# Substitutions in a minibinder against a YbjN domain-containing protein

The target was a YbjN domain-containing protein from Branchiibius.

Target sequence: MTDPTSLPNFAQAGPPQSPAAPPSGGGTLREKALAALAADNIPAQVDDDGDIVYSLQEQQLLVRCVDSEPGLALLRIFGQWQITEDLPTEPAKRLNAANDVNLAINFVKLGIAGDNLVVAGDHLVGPYDDVSELIKGTSGMLLQAVQAWHQAVTGAGPHVAEATPEQLQASADAFAEQARAAQEGGEFA

Starting binder sequence: PSKDDIFEYRLRRMLSFYNVPSREGVEILFNVLFKLWKERKEGVTIDQLLEAIREFLDSLFGLN

Co-folded model of the target and the binder:
Amino acid sequence: MTDPTSLPNFAQAGPPQSPAAPPSGGGTLREKALAALAADNIPAQVDDDGDIVYSLQEQQLLVRCVDSEPGLALLRIFGQWQITEDLPTEPAKRLNAANDVNLAINFVKLGIAGDNLVVAGDHLVGPYDDVSELIKGTSGMLLQAVQAWHQAVTGAGPHVAEATPEQLQASADAFAEQARAAQEGGEFA
Amino acid sequence: PSKDDIFEYRLRRMLSFYNVPSREGVEILFNVLFKLWKERKEGVTIDQLLEAIREFLDSLFGLN
């Protein structure tokens, strides 16, 4: 497995707690997020700020859960990366790369904080959402965003493959055919 | 809400994770994948099909 970001990664500085976080609290968003990570066999712990710290693809990421009125819950998945000195140091180059990536990809936002790249995706979680899907989907987007930023700041530019409607139709049709065959074979994963 | 309603909501939510080039493209993916759900074999769950769909979308959009 290769490092998908090419940047040193870190979680917020805080004392790690060896004991597991308290599990009680009857279905809070944080408990749902912890349960989702546990069900996916992803080790996680809660830091002093109440954020869940976990690792995916050798990258440390965080989940911040903000509960509010019933039916309104905010799930923020985010990460931080150090911008190393072998990359351009000019603030304008760093910020323009972030702007280019923000314009080119959906759903996540990039910011520059000092010498750190911060990427986050936020969700309002409804009653039919699967928290595991939100965490996994957003985690992948965060890592893609950091990679795109690195490419943009080094002069390669952010690049997102552009499939035509015809290509999307063909790919989806092929997948559906394979999935139907897999269902008939009794194997479906 | 029906299972179809729940699947439709979660499928559209899942599609929003990907940088699909156009609204036409989103609707193409949705229509094919929703039809796959509607024509599913008995016993196939929402979670099972969405996991397979996620793997397909990750591959299609280069996230794996």

All structures and changes in binding described here were predicted by computation, and none was measured.

## 1. R10W and L36N

The first candidate combined R10W and L36N, which together were expected to hurt binding. In helix 1, binder R10 had formed salt bridges with target D130 and E133, whereas tryptophan offered only packing. In helix 2, binder L36 had rested against target F175, A176, A179 and R180, while asparagine reached only A176. Lost charge pairing, lost nonpolar contact or both could have been responsible. The starting design remained the incumbent.

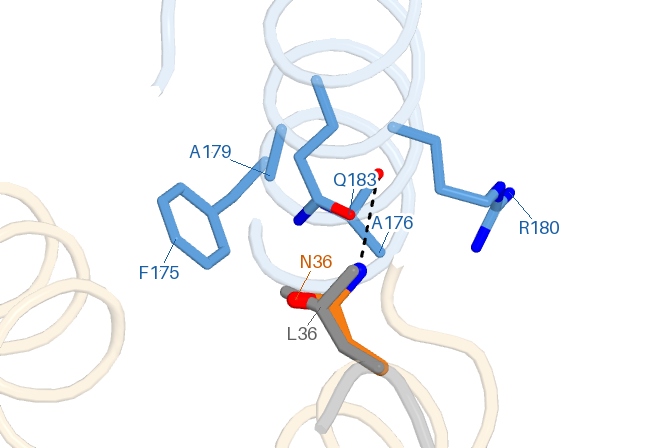
Binder substitution L36N, with the old side chain in gray, the new one in orange, and target F175, A176, A179, R180 and Q183 in blue. Each close-up shows one of several predicted models, with close polar atoms joined by dashes; some don't hold up in repeat predictions, and the text doesn't count them.

## 2. L63M

L63M, made alone, was expected to help. In the binder's C-terminal loop, leucine had touched target Q144, and methionine kept that contact while also reaching G140. The longer, more flexible side chain probably fitted this stretch of target helix better, although binder R10 and N19 lost some contact elsewhere. This candidate became the incumbent.

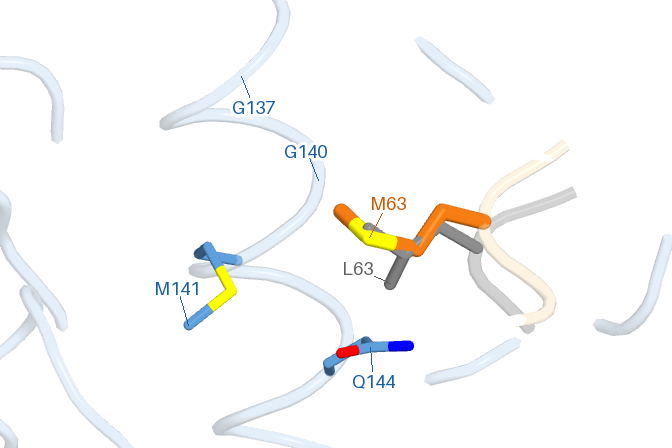
Binder substitution L63M beside target G137, G140, M141 and Q144.

## 3. L29F and L36R

Pairing L29F with L36R was expected to hurt greatly. The binder could no longer be placed on the target with confidence, so its new contacts were unknown. Binder L29 had only grazed target L168 and A172, while L36 had covered the nonpolar F175, A176 and A179. Extra bulk at position 29 or a charge at 36 may have disturbed the seating of helix 2. Neither was kept.

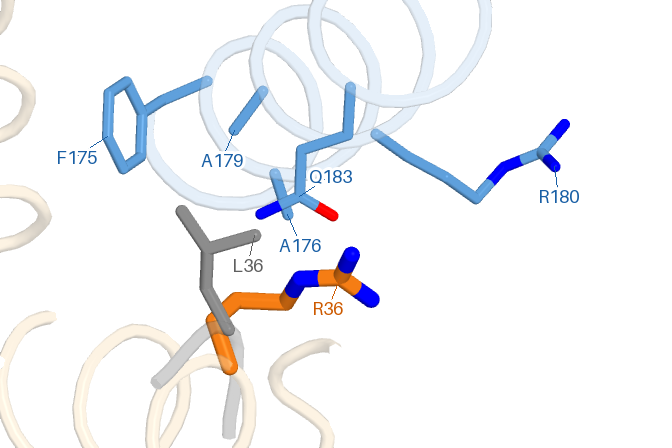
Binder substitution L36R with target F175, A176, A179 and R180.

## 4. R40T and V44L

R40T and V44L were expected to make little difference. Both lay in the loop between binder helices 2 and 3. Threonine settled against target Q183, which arginine had hardly reached, and leucine retained valine's contacts with target Q183 and F188. However, binder K41 lost its hydrogen bond and packing with Q183, and binder Q48 parted from F188. Gains and losses may have cancelled, and the incumbent stood.

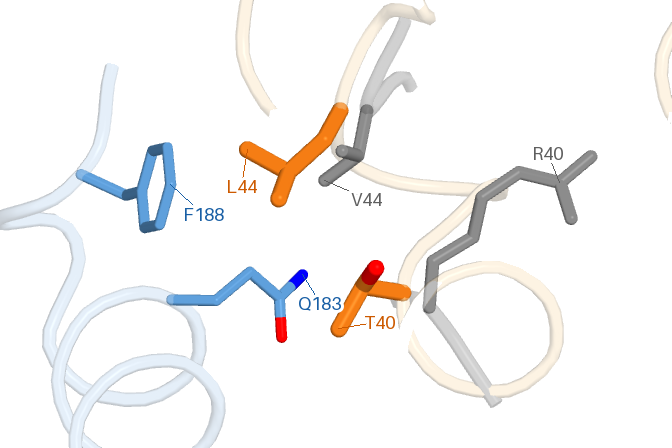
Binder substitutions V44L and R40T near target Q183 and F188.

## 5. L36E and F56S

The candidate carrying L36E and F56S was expected to hurt binding severely. No reliable arrangement of the complex emerged. In the incumbent, binder L36 and F56 had converged on target F175 from helices 2 and 3, with F56 also touching target S171 and A172. Making both polar plausibly dismantled a hydrophobic cluster, though their separate effects could not be resolved. The pair was discarded.

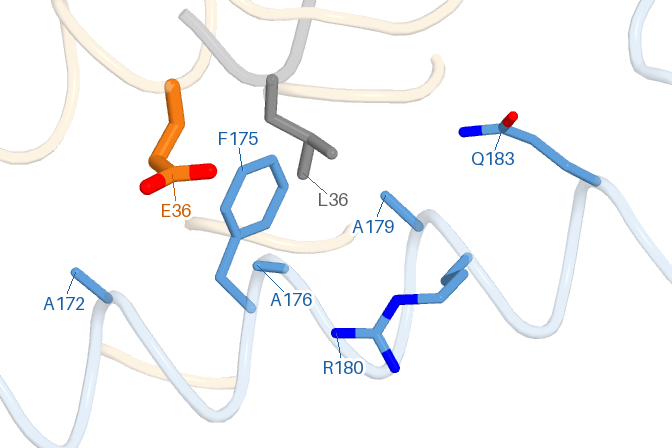
Binder substitution L36E with target A172, F175, A176 and A179.

## 6. A52W

With A52W, predicted binding stayed about the same. The alanine in binder helix 3 had touched only target F188, and tryptophan extended to F175, A179 and A182 as well. Meanwhile binder M63 lost contact with target Q144. Covering more surface here brought no evident net benefit, so the incumbent kept its alanine.

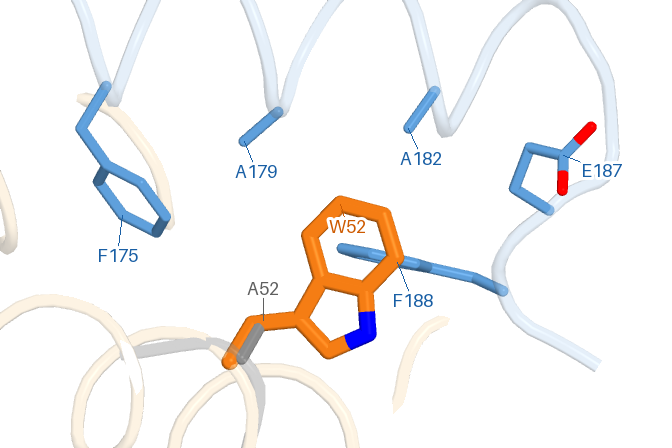
Binder substitution A52W among target F175, A179, A182 and F188.

## 7. F17Y and E24R

Together, F17Y and E24R were expected to hurt. In binder helix 1, tyrosine met the same target residues as phenylalanine, namely F107, H123, L134 and G137. In helix 2, arginine lay against target P165 just as glutamate had. The contacts therefore did not explain the decline, and the candidate was set aside.

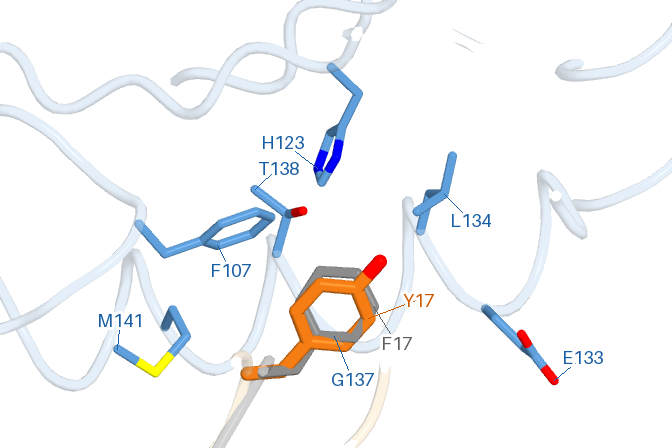
Binder substitution F17Y among target F107, H123, L134 and G137.

## 8. A52E and M63R

A52E combined with M63R was expected to help. Binder R63 lay along target G140 and M141, hydrogen-bonded to Q144 and formed a backbone hydrogen bond to target Q57. Binder E52 gave up alanine's contact with target F188 and only brushed F175, and binder Q48 also left F188. Arginine, with a long stem for packing and a polar tip for hydrogen bonding, seemed the likelier contributor, but it was not tested alone. Both substitutions entered the incumbent.

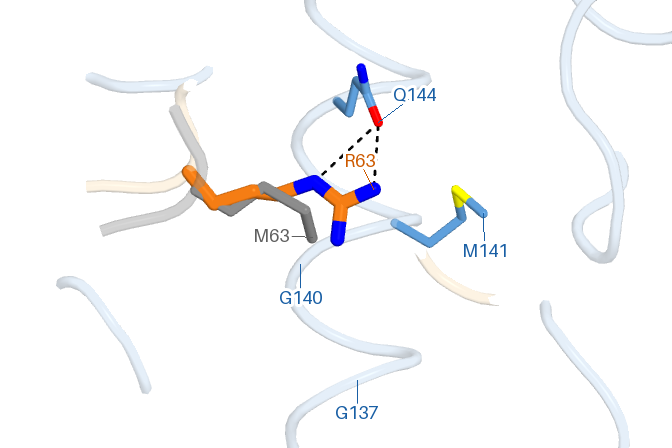
Binder substitution M63R beside target G137, G140, M141 and Q144.

## 9. E24H and V32L

Introducing E24H and V32L into helix 2 was expected to hurt badly. Histidine preserved the contact with target P165. Binder V32 had touched only target A172, whereas leucine also met Q169 and D173, and binder Q48 regained target F188. The larger leucine might have crowded the target helix, but the contacts gave no clear cause for so large a decline. The incumbent was retained.

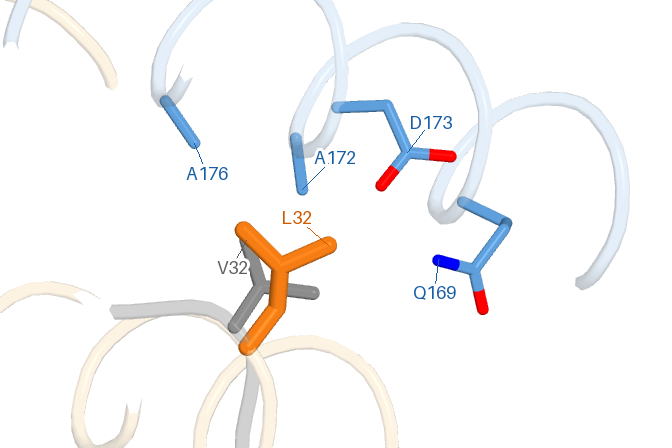
Binder substitution V32L facing target Q169, A172, D173 and A176.

## 10. R10K and F34K

The lysine substitutions R10K and F34K were expected to hurt substantially. Binder K10 lost arginine's salt bridge to target E133 and scarcely reached Y128 and D130, suggesting that positive charge alone was insufficient there. Binder position 34 had no stable target contact in either form, though replacing its phenylalanine could have disturbed the binder's own fold. Elsewhere, binder E51 came near the like-charged target E133, and binder I28 lost target L168. Neither lysine was carried forward.

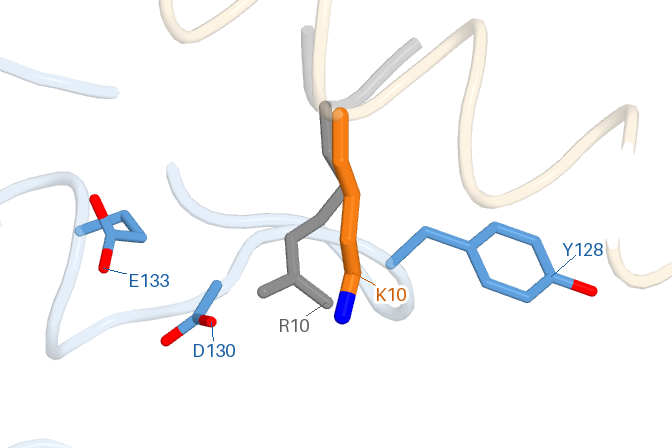
Binder substitution R10K near target Y128, D130 and E133.

## 11. P21S and R54F

The next pair, P21S and R54F, was expected to help. In helix 3, binder R54 had held a positive charge close to target K136. Phenylalanine removed that likely repulsion and lay against target E133, K136 and G137, illustrating how a ring can use the hydrocarbon portions of charged residues. In the loop after helix 1, serine replaced proline's packing against target E162 with a hydrogen bond. Either change could have contributed, and both joined the incumbent.

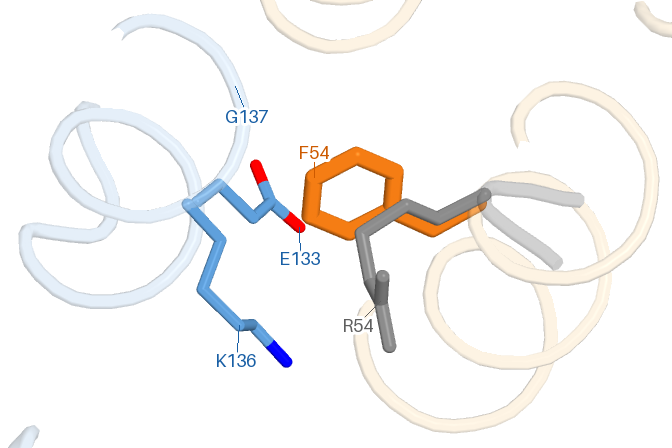
Binder substitution R54F beside target E133, K136 and G137.

## 12. Y9D and S21N

Y9D with S21N was expected to hurt sharply. Binder Y9 had rested on target Y128 and D129 and hydrogen-bonded to the latter, while aspartate made no lasting contact. Binder I6 also lost Y128. Because asparagine at position 21 preserved the hydrogen bond to target E162, the more plausible cause was trading an aromatic ring for a short acidic side chain beside an acidic target loop. The incumbent was unchanged.

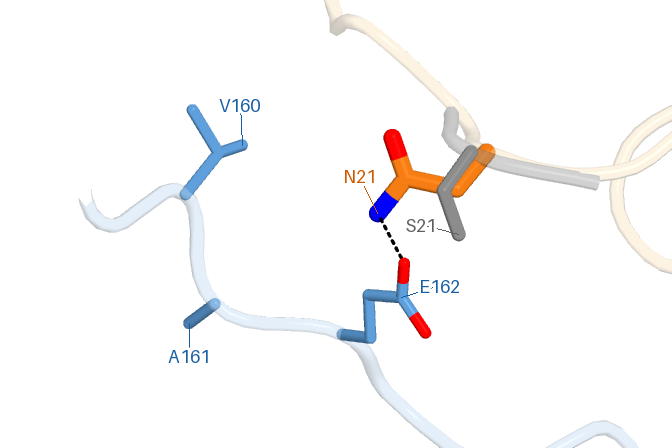
Binder substitution S21N near target V160, A161 and E162.

## 13. Y9I and F56M

Replacing aromatic residues through Y9I and F56M was expected to hurt. Binder I9 still touched target Y128 but lost both packing and hydrogen bonding with D129. Binder M56 kept target F175 but no longer reached S171 or A172. Hydrophobic character alone apparently fell short at one or both positions, and the candidate was dropped.

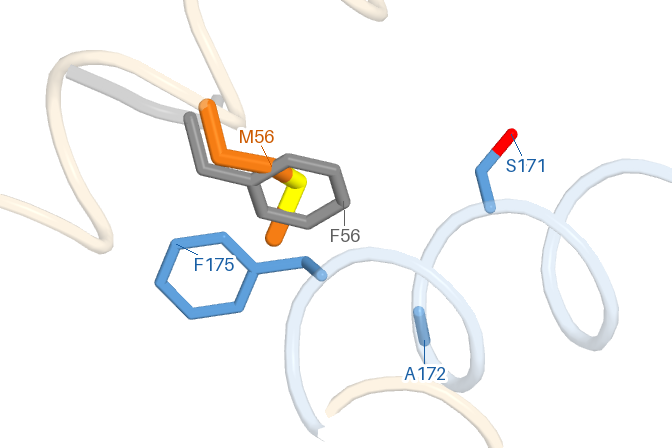
Binder substitution F56M facing target S171, A172 and F175.

## 14. I28L and E52A

I28L and the reversion E52A were expected neither to help nor to hurt appreciably. In binder helix 2, leucine kept target P165 but lost isoleucine's contacts with L168 and Q169. Binder E52 by now lay against target F175, and alanine held that contact while adding F188. The effects may have been small or offsetting, so I28 and E52 stayed.

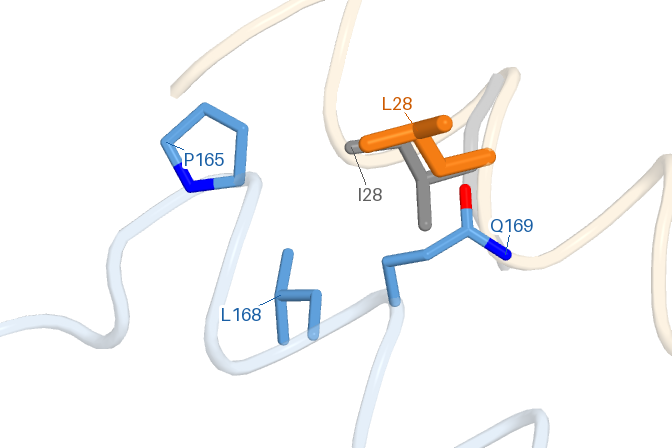
Binder substitution I28L beside target P165, L168 and Q169.

## 15. F56K

On its own, F56K was expected to hurt greatly. Lysine still touched target F175 but lost S171 and A172, and binder L60 shifted from target L168 to S171. Methionine had lost the same contacts at position 56 in a candidate that suffered less, suggesting an added cost for placing a charge against this largely nonpolar surface. The incumbent kept F56.

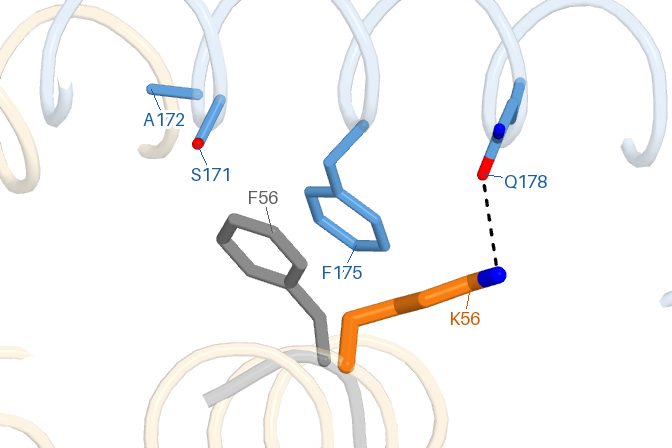
Binder substitution F56K with target S171, A172, F175 and Q178.

## The final design and what the predictions favored

Candidate 11 was the best overall. It differed from the start by P21S, A52E, R54F and L63R, the last reached by way of methionine. It was predicted to bind far better than the starting design, and its interface was modelled with confidence.

Final binder sequence: PSKDDIFEYRLRRMLSFYNVSSREGVEILFNVLFKLWKERKEGVTIDQLLEEIFEFLDSLFGRN

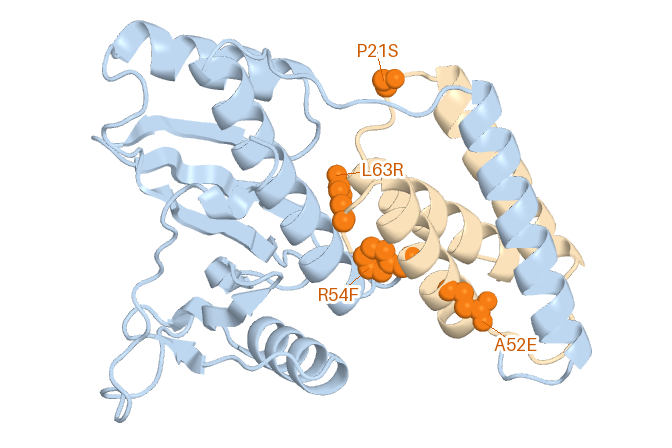
The final complex, with the target in pale blue, the binder in pale orange and the side chains that differ from the start as orange spheres.

The predictions favored a hydrophobic binder face against the target helix bearing A172 and F175, built from V32, L33, L36, I53 and F56. The evidence was most direct for phenylalanine at 56. Leucine at 36 also appeared important, since every candidate with a polar or charged replacement fared worse, although each carried another substitution.

At the target's Y128 and the acidic D129, D130 and E133, the favored binder presented a hydrogen-bonding aromatic residue at 9 and salt-bridging arginines at 10 and 13, the latter never varied. Nearby, binder F17 covered target L134 and G137. The improved candidates added an uncharged ring at 54 beside target K136, a hydrogen-bond donor at 21 for target E162, and a long side chain at 63 reaching target G140 and Q144. Binder position 52 seemed tolerant.

The predictions argued against polar or charged residues at binder positions 36 and 56 and, less directly, against losing Y9 or exchanging R10 for lysine or tryptophan. Extra bulk was no dependable gain either, since the candidates with leucine at 32 or tryptophan at 52 widened their contacts there without improving predicted binding.